# Reading a minibinder's interface with the SUVH9 SET domain

The surface this binder covers combines a face of beta strands, a helical patch rich in tryptophan, and the loops around them. It belongs to the SET domain of SUVH9, a histone-lysine N-methyltransferase family member from Arabidopsis thaliana. The binder has 70 residues arranged in four helices.

Target sequence: NRLEVFRSLETGWGVRSLDVLHAGAFICEYAGVALTREQANILTMNGDTLVYPARFSSARWEDWGDLSQVLADFERPSYPDIPPVDFAMDVSKMRNVACYISHSTDPNVIVQFVLHDHNSLMFPRVMLFAAENIPPMTELSLDYG

Starting binder: SMTFREALRQLVEVLEREDYQIRLNDLYRRLAEELKDDPKIMKALKRIFQEASQTIDPEYVIEYLRQILN

Structure prediction before any mutation:
């Protein structure tokens, strides 16, 4: 996929797709150096910029709301107590275009965490996919939480 | 025409598979195309897939969906 970083006078940095993206299409990986909580605390003390992918699209089960308008006989279930996947990524020295993607509370990008058997790292890879059909030259957006 | 309930059943079936991570995007693409004309359904689908995509333990998502589908 061909992606372009651009500067808008209204919003600052952004990323747009030069090609059409269909819903569910892979866009790119979110590149960076994955860190444990302890490693991230050390870098934060030194002023480095970190991102927290577990906070992306932080809408949790509670935010699904009342589904009775879309699902007959809906009864609100018990929300599971799911511990967060607590890791950070340092994008100061290793990054790609993904870190320039702008924020929206109604994003057109969704995040997938992928564990790979060949990878000895303890962290998921952060993969980005289109949440809807995206016409060419359309700005991408992600809910950073 | 597909119902939202049937869409959620298909999501559970995919999440139960060993290779669910490589199948989620194709499922989302198919469901989004079939349900695109109902904005309330699309909003609900998008939110559910955001949670399903960000899990590394799909059993929590499966358990929640089964409660909804019962």
């Amino acid at each position: 996929n061909r992606l372009e970083v651009f500067r808008s006078l209204e919003t600052g940095w952004g990323v747009r797709s030069l090609d059409v993206l269909h819903a569910g299409a892979f866009i790119c990986e979110y590149a960076g150096v994955a860190l444990t909580r302890e490693q991230a605390n050390i870098l934060t003390m030194n002023g480095d910029t970190l991102v927290y992918p577990a906070r992306f699209s932080s809408a949790r089960w509670e935010d699904w709301g009342d589904l009775s308008q879309v699902l007959a006989d809906f009864e609100r279930p018990s929300y599971p107590d799911i511990p967060p996947v607590d890791f950070a990524m340092d994008v100061s020295k290793m990054r790609n275009v993904a870190c320039y993607i702008s924020h929206s509370t109604d994003p057109n990008v969704i995040v997938q965490f992928v564990l790979h058997d060949h990878n000895s790292l303890m962290f998921p890879r952060v993969m980005l996919f289109a949440a809807e059909n995206i016409p060419p030259m359309t700005e991408l957006s992600l809910d950073y939480g | 025409s597909m119902t939202f309930r049937e869409a959620l059943r298909q999501l559970v079936e995919v999440l139960e598979r060993e290779d669910y991570q490589i199948r989620l995007n194709d499922l989302y693409r198919r469901l989004a195309e079939e349900l695109k004309d109902d904005p309330k359904i699309m909003k609900a689908l998008k939110r559910i897939f955001q949670e399903a995509s960000q899990t590394i333990d799909p059993e929590y998502v499966i358990e929640y969906l089964r409660q909804i589908l019962n």

All structures and outcomes here are computed predictions, untested by experiment. Each step changes the running best and is compared with it.

## The strand face and the surrounding loops

Step 1. Is the binder with S53->A predicted to be weaker or stronger?

Prediction: Stronger. In helix 3, either residue rests against target Q112 and forms a backbone-to-backbone hydrogen bond with target F113. With those contacts unchanged, the gain may come from alanine's preference for helices, or from no longer burying a hydroxyl. S53->A joins the running best.

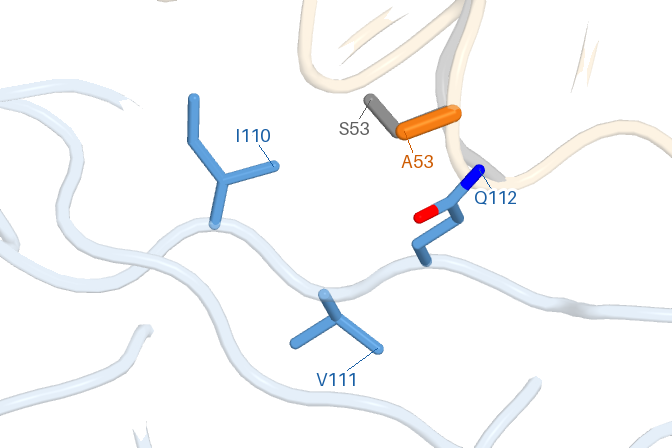
S53->A beside target I110, V111 and Q112, with the old side chain gray, the new one orange and target residues blue. Only one of the repeated predictions is pictured each time, with dashes for its possible hydrogen bonds; the text goes by what most predictions agree on, which may be fewer bonds.

Step 2. What's the modelled binding outcome of T55->S?

Prediction: No meaningful shift. Binder T55, in the loop after helix 3, only grazes target F113, and serine makes no lasting contact. The lost methyl group seems to contribute little. The running best keeps threonine.

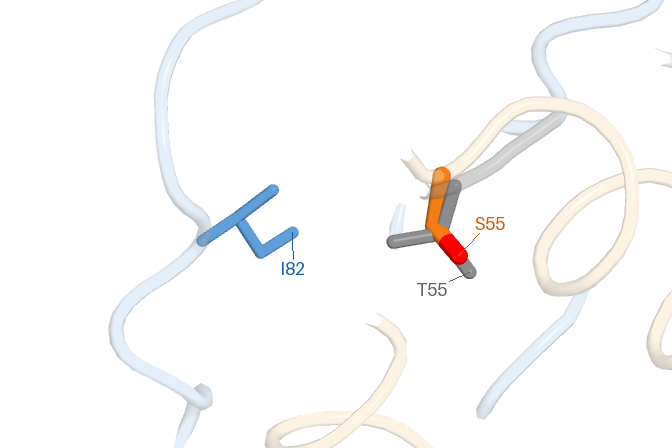
T55->S near target I82.

Step 3. Would one expect the F4->G variant to bind less well than the running best?

Prediction: Yes, far weaker binding is expected. Binder F4, in helix 1, lies against target V70 and L71. The glycine variant cannot be placed reliably, so its contacts are unknown. Losing the side chain probably removes a hydrophobic anchor and may loosen the helix. The phenylalanine stays.

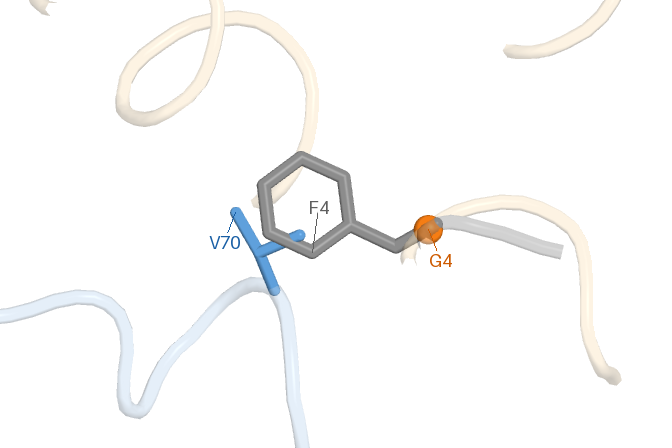
F4->G near target V70, with the old binder laid onto the new pose.

Step 4. How does predicted binding shift, if at all, with Q50->E?

Prediction: It shifts sharply downward. Binder Q50, in helix 3, touches target S57, R60, I110 and V111, and hydrogen-bonds to the V111 backbone. With glutamate, no dependable binding arrangement emerges. Glutamate has a similar shape but lacks the amide's hydrogen-bond donor, and burying its charge is likely costly. The change is dropped.

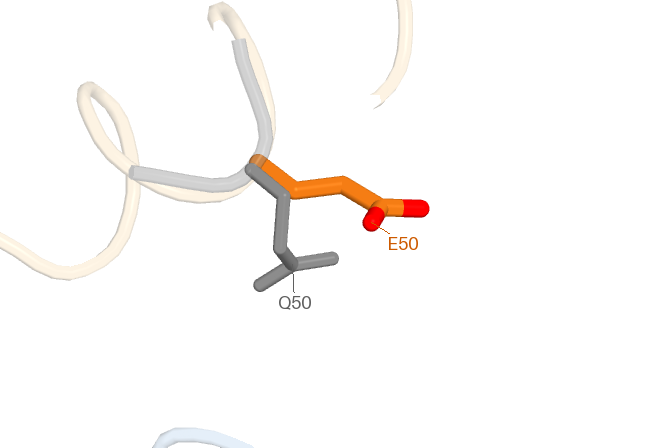
Q50->E, with the old binder superimposed on the new pose.

Step 5. Weaker or stronger in the model: the binder with L24->Q?

Prediction: Neither. Leucine and glutamine both just brush target Q112 from helix 2, which may explain why polarity matters little here. The running best is unchanged.

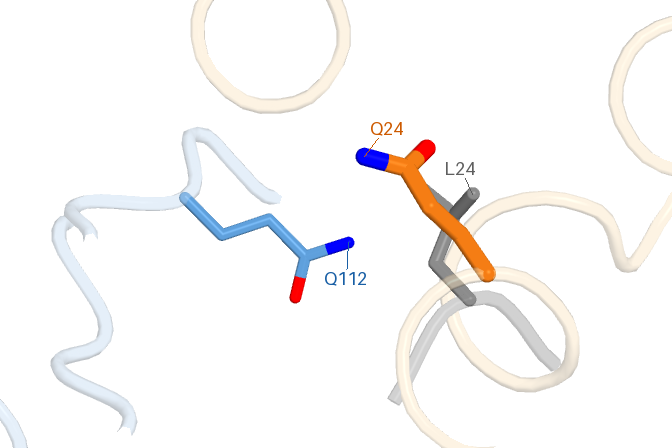
L24->Q beside target Q112.

## The tryptophan patch and the edges of the site

Step 6. What's the predicted outcome of Y64->V?

Prediction: A slight improvement. Binder Y64, in helix 4, sits against target W61, W64 and P77. Valine keeps these partners and adds target Y79 and P80, perhaps because a compact hydrophobic group lets the helix settle nearer that loop. Y64->V is carried forward.

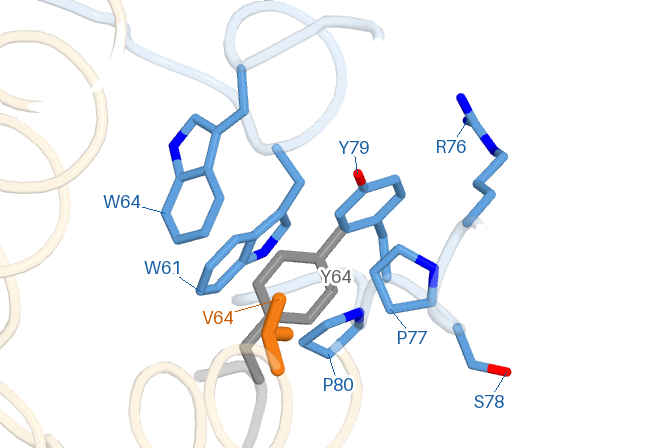
Y64->V among target W61, W64, P77, Y79 and P80.

Step 7. Would one anticipate weaker binding with A44->L?

Prediction: No, comparable binding is anticipated. In helix 3, alanine hardly reaches target L67 and V70, while leucine presses against both. Binder I41 meanwhile loses its contact with target V70, so one contact may simply replace another. Alanine stays.

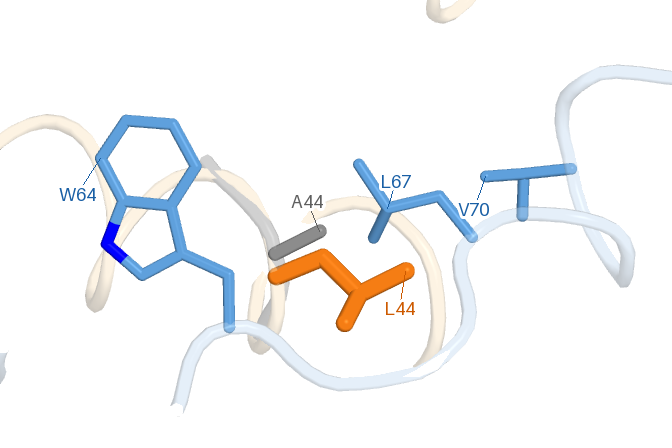
A44->L beside target W64, L67 and V70.

Step 8. Does computed binding shift with I56->L?

Prediction: It doesn't shift. Both side chains reach from the binder's loop to target V85 and L115, and leucine also meets target P124. This nonpolar patch appears to accept either shape. The running best keeps isoleucine.

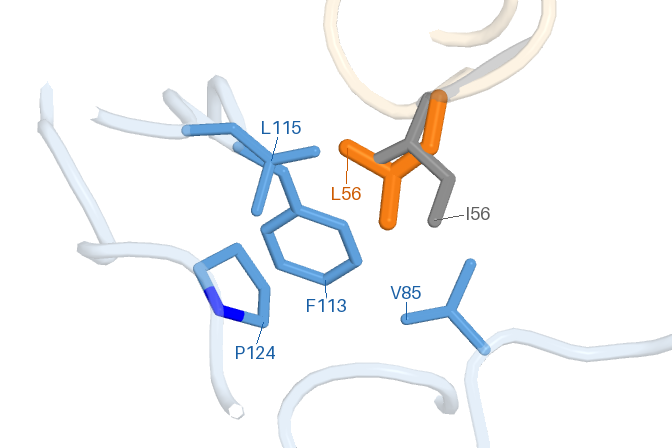
I56->L among target V85, F113, L115 and P124.

Step 9. Is predicted binding weaker or stronger with N25->Y + K46->V + Y60->G?

Prediction: Neither. In helix 2, tyrosine keeps asparagine's contact with target F129 and adds I110 and Q112. In helix 3, valine gives up lysine's salt bridges to target D106 and E132 and its hydrogen bond to the target P107 backbone. In helix 4, glycine loses most of tyrosine's contact with target P80 and I82. Gains may offset losses, but the effects cannot be separated. None of these changes is kept.

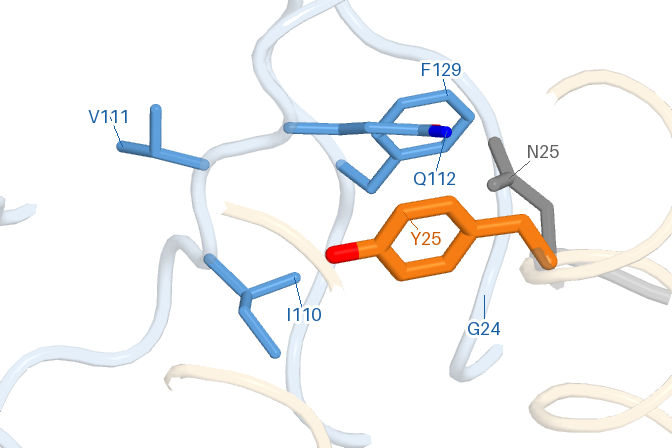
N25->Y near target I110, Q112 and F129.

## Helix 1 and the strand face

Step 10. What's the computed binding outcome of F4->M?

Prediction: No meaningful shift. Methionine covers target V70 and L71, as phenylalanine does. Together with the glycine result, this suggests that the position needs hydrophobic bulk, with or without a ring. Binder F4 remains.

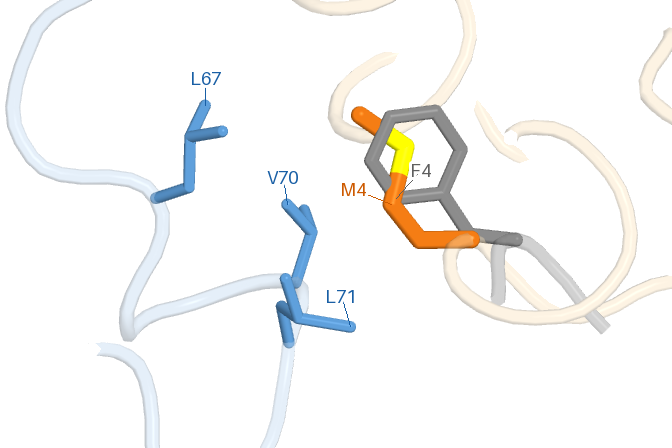
F4->M beside target L67, V70 and L71.

Step 11. Would one expect R5->K to weaken binding?

Prediction: No, similar binding is expected. Lysine preserves this helix 1 contact with target L71 but lacks arginine's hydrogen bond to the target A72 backbone. That bond therefore looks dispensable. The running best keeps arginine.

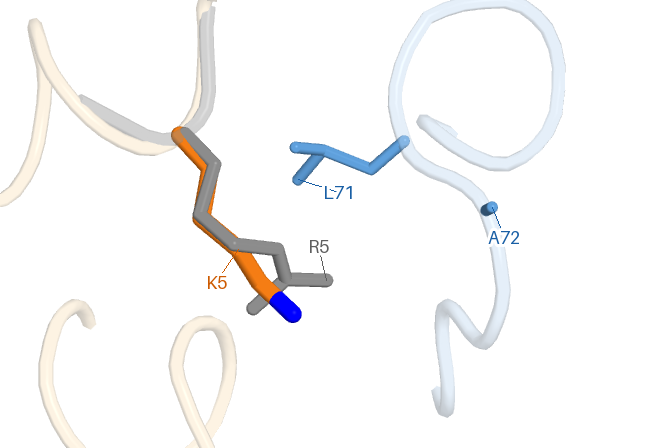
R5->K beside target L71 and A72.

Step 12. How does modelled binding shift, if at all, with R5->I + N25->L + A53->Q?

Prediction: It shifts far downward. Isoleucine still meets target L71, and leucine still meets target F129. Glutamine retains the backbone bond to target F113 and even adds a hydrogen bond to target Q112. Elsewhere, some contacts appear and others vanish, including that of binder Q21 with target V114. The contacts do not readily explain so large a drop. Crowding at binder position 53 is one possibility, but no variant isolates it. The set is discarded.

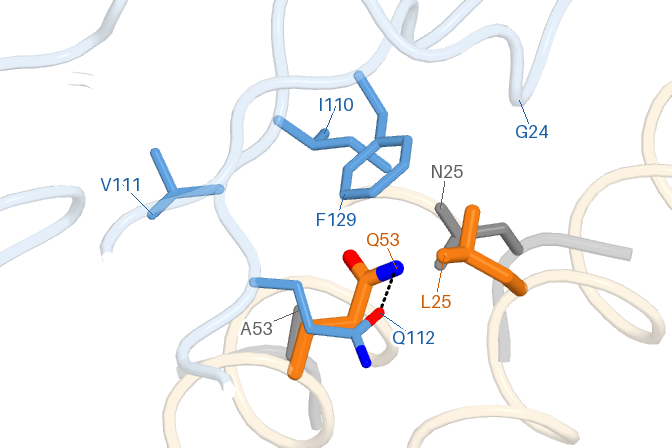
A53->Q and N25->L near target I110, V111, Q112 and F129.

## Helix 2 and the neighboring helices

Step 13. Weaker or stronger, as predicted: the binder with A32->L?

Prediction: Probably weaker. In helix 2, alanine lightly touches target A23, and leucine only skims target A23 and A131. Binder Y28 loses its contact with target A23, so the extra bulk may disturb that neighbor, although the same loss occurs in neutral steps. Alanine stays.

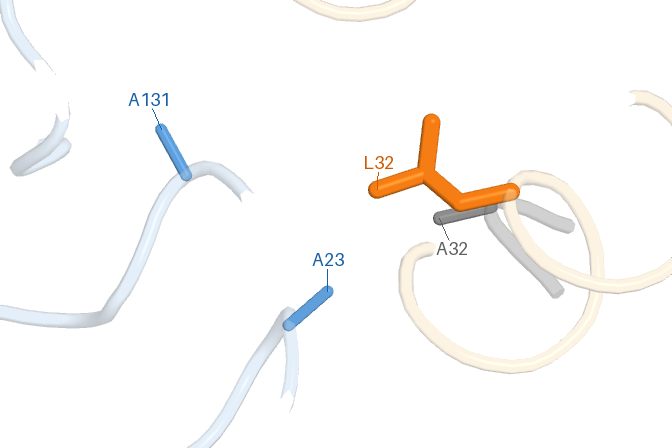
A32->L near target A23 and A131.

Step 14. What's the predicted binding outcome of Y28->F?

Prediction: A reduction. Either ring reaches from helix 2 to target A23, I110 and A131, but only tyrosine hydrogen-bonds to the A131 backbone. Since the change removes just the hydroxyl, that bond is the likely reason for the difference. Tyrosine is retained.

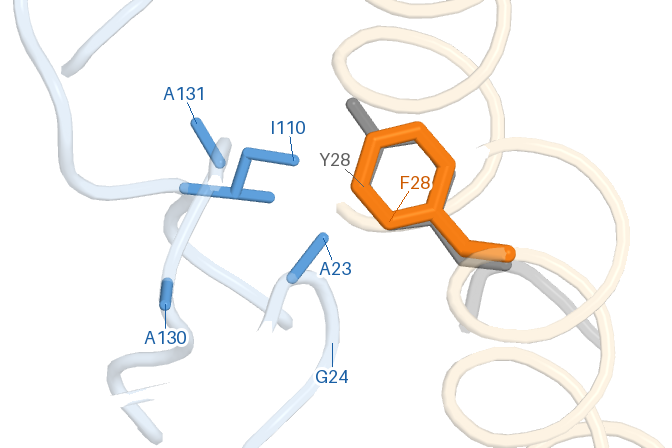
Y28->F among target A23, I110 and A131.

Step 15. Would one anticipate Y28->F + K40->A + Q54->N binding less well than the running best?

Prediction: Yes, weaker binding is anticipated. Phenylalanine again lacks the bond to target A131. In helix 3, position 40 stays at the fringe of target Q69 and V70. Asparagine keeps glutamine's bond to the target F56 backbone and adds one to the S57 backbone, but no longer rests on target V111 and F113. Y28->F alone could account for the decline, so the other effects remain uncertain. The running best stands.

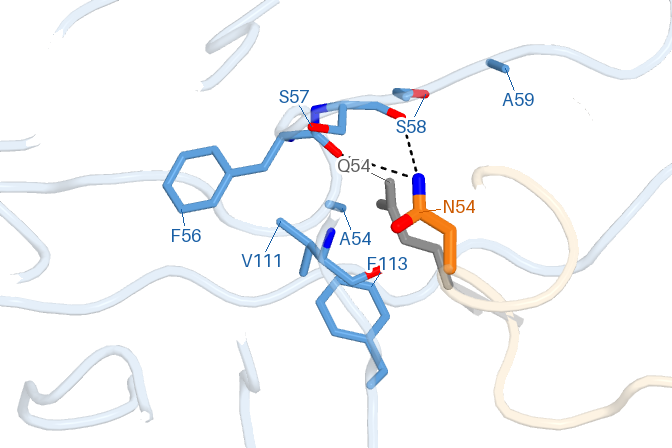
Q54->N among target F56, S57, V111 and F113.

Step 16. How does predicted binding shift, if at all, with N25->M + D57->Q + V64->Y?

Prediction: It shifts upward. Methionine keeps asparagine's contact with target F129 and adds target I110, a plausible fit for a flexible nonpolar chain. Binder loop position 57 loses a negative charge and has no stable target contact before or after. Tyrosine returns to helix 4, touching target W61, W64 and P77 while giving up valine's contacts with target Y79 and P80.

Valine is slightly favored in step 6, so the gain plausibly comes from the other changes, though neither is tried alone. The whole set is carried forward.

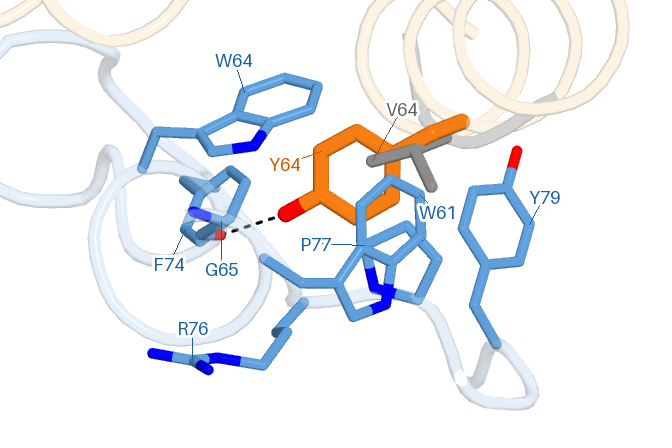
V64->Y among target W61, W64, P77 and Y79.

## The whole interface

The overall best design is the starting binder with N25->M + S53->A + D57->Q. It is predicted to bind far better than the start, with a confidently modelled interface.

Final binder: SMTFREALRQLVEVLEREDYQIRLMDLYRRLAEELKDDPKIMKALKRIFQEAAQTIQPEYVIEYLRQILN

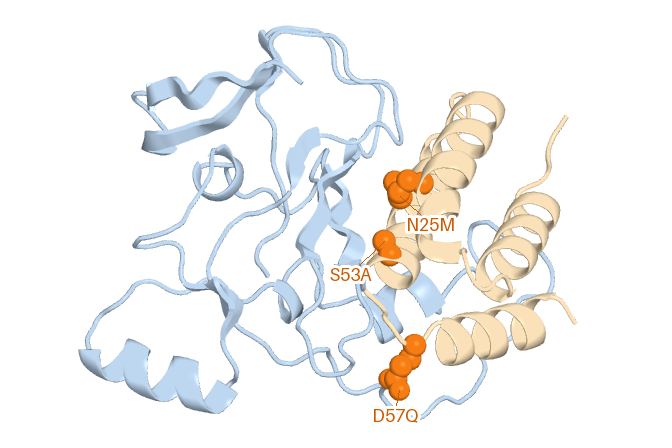
The final complex, with the target pale blue, the binder pale orange and side chains that differ from the start as orange spheres.

The predictions favor hydrophobic cover combined with hydrogen bonds to the target's backbone. Binder position 4 needs a substantial nonpolar side chain, phenylalanine or methionine, over target V70 and L71. Binder Y28 supplies a hydroxyl to target A131, and binder Q50 a neutral amide to target V111. Alanine is preferred at binder position 53, close against the strand.

Other binder positions look more flexible. Position 56 accepts isoleucine or leucine, and position 64 covers the target's tryptophans with valine or tyrosine. Methionine at 25 and glutamine at 57 are supported only as part of a combination.

The predictions argue against glycine at binder position 4, glutamate at 50, phenylalanine at 28 and probably leucine at 32, and they suggest caution with bulk at 53. Extra contacts alone, as with leucine at 44 or 56, are not enough to improve predicted binding.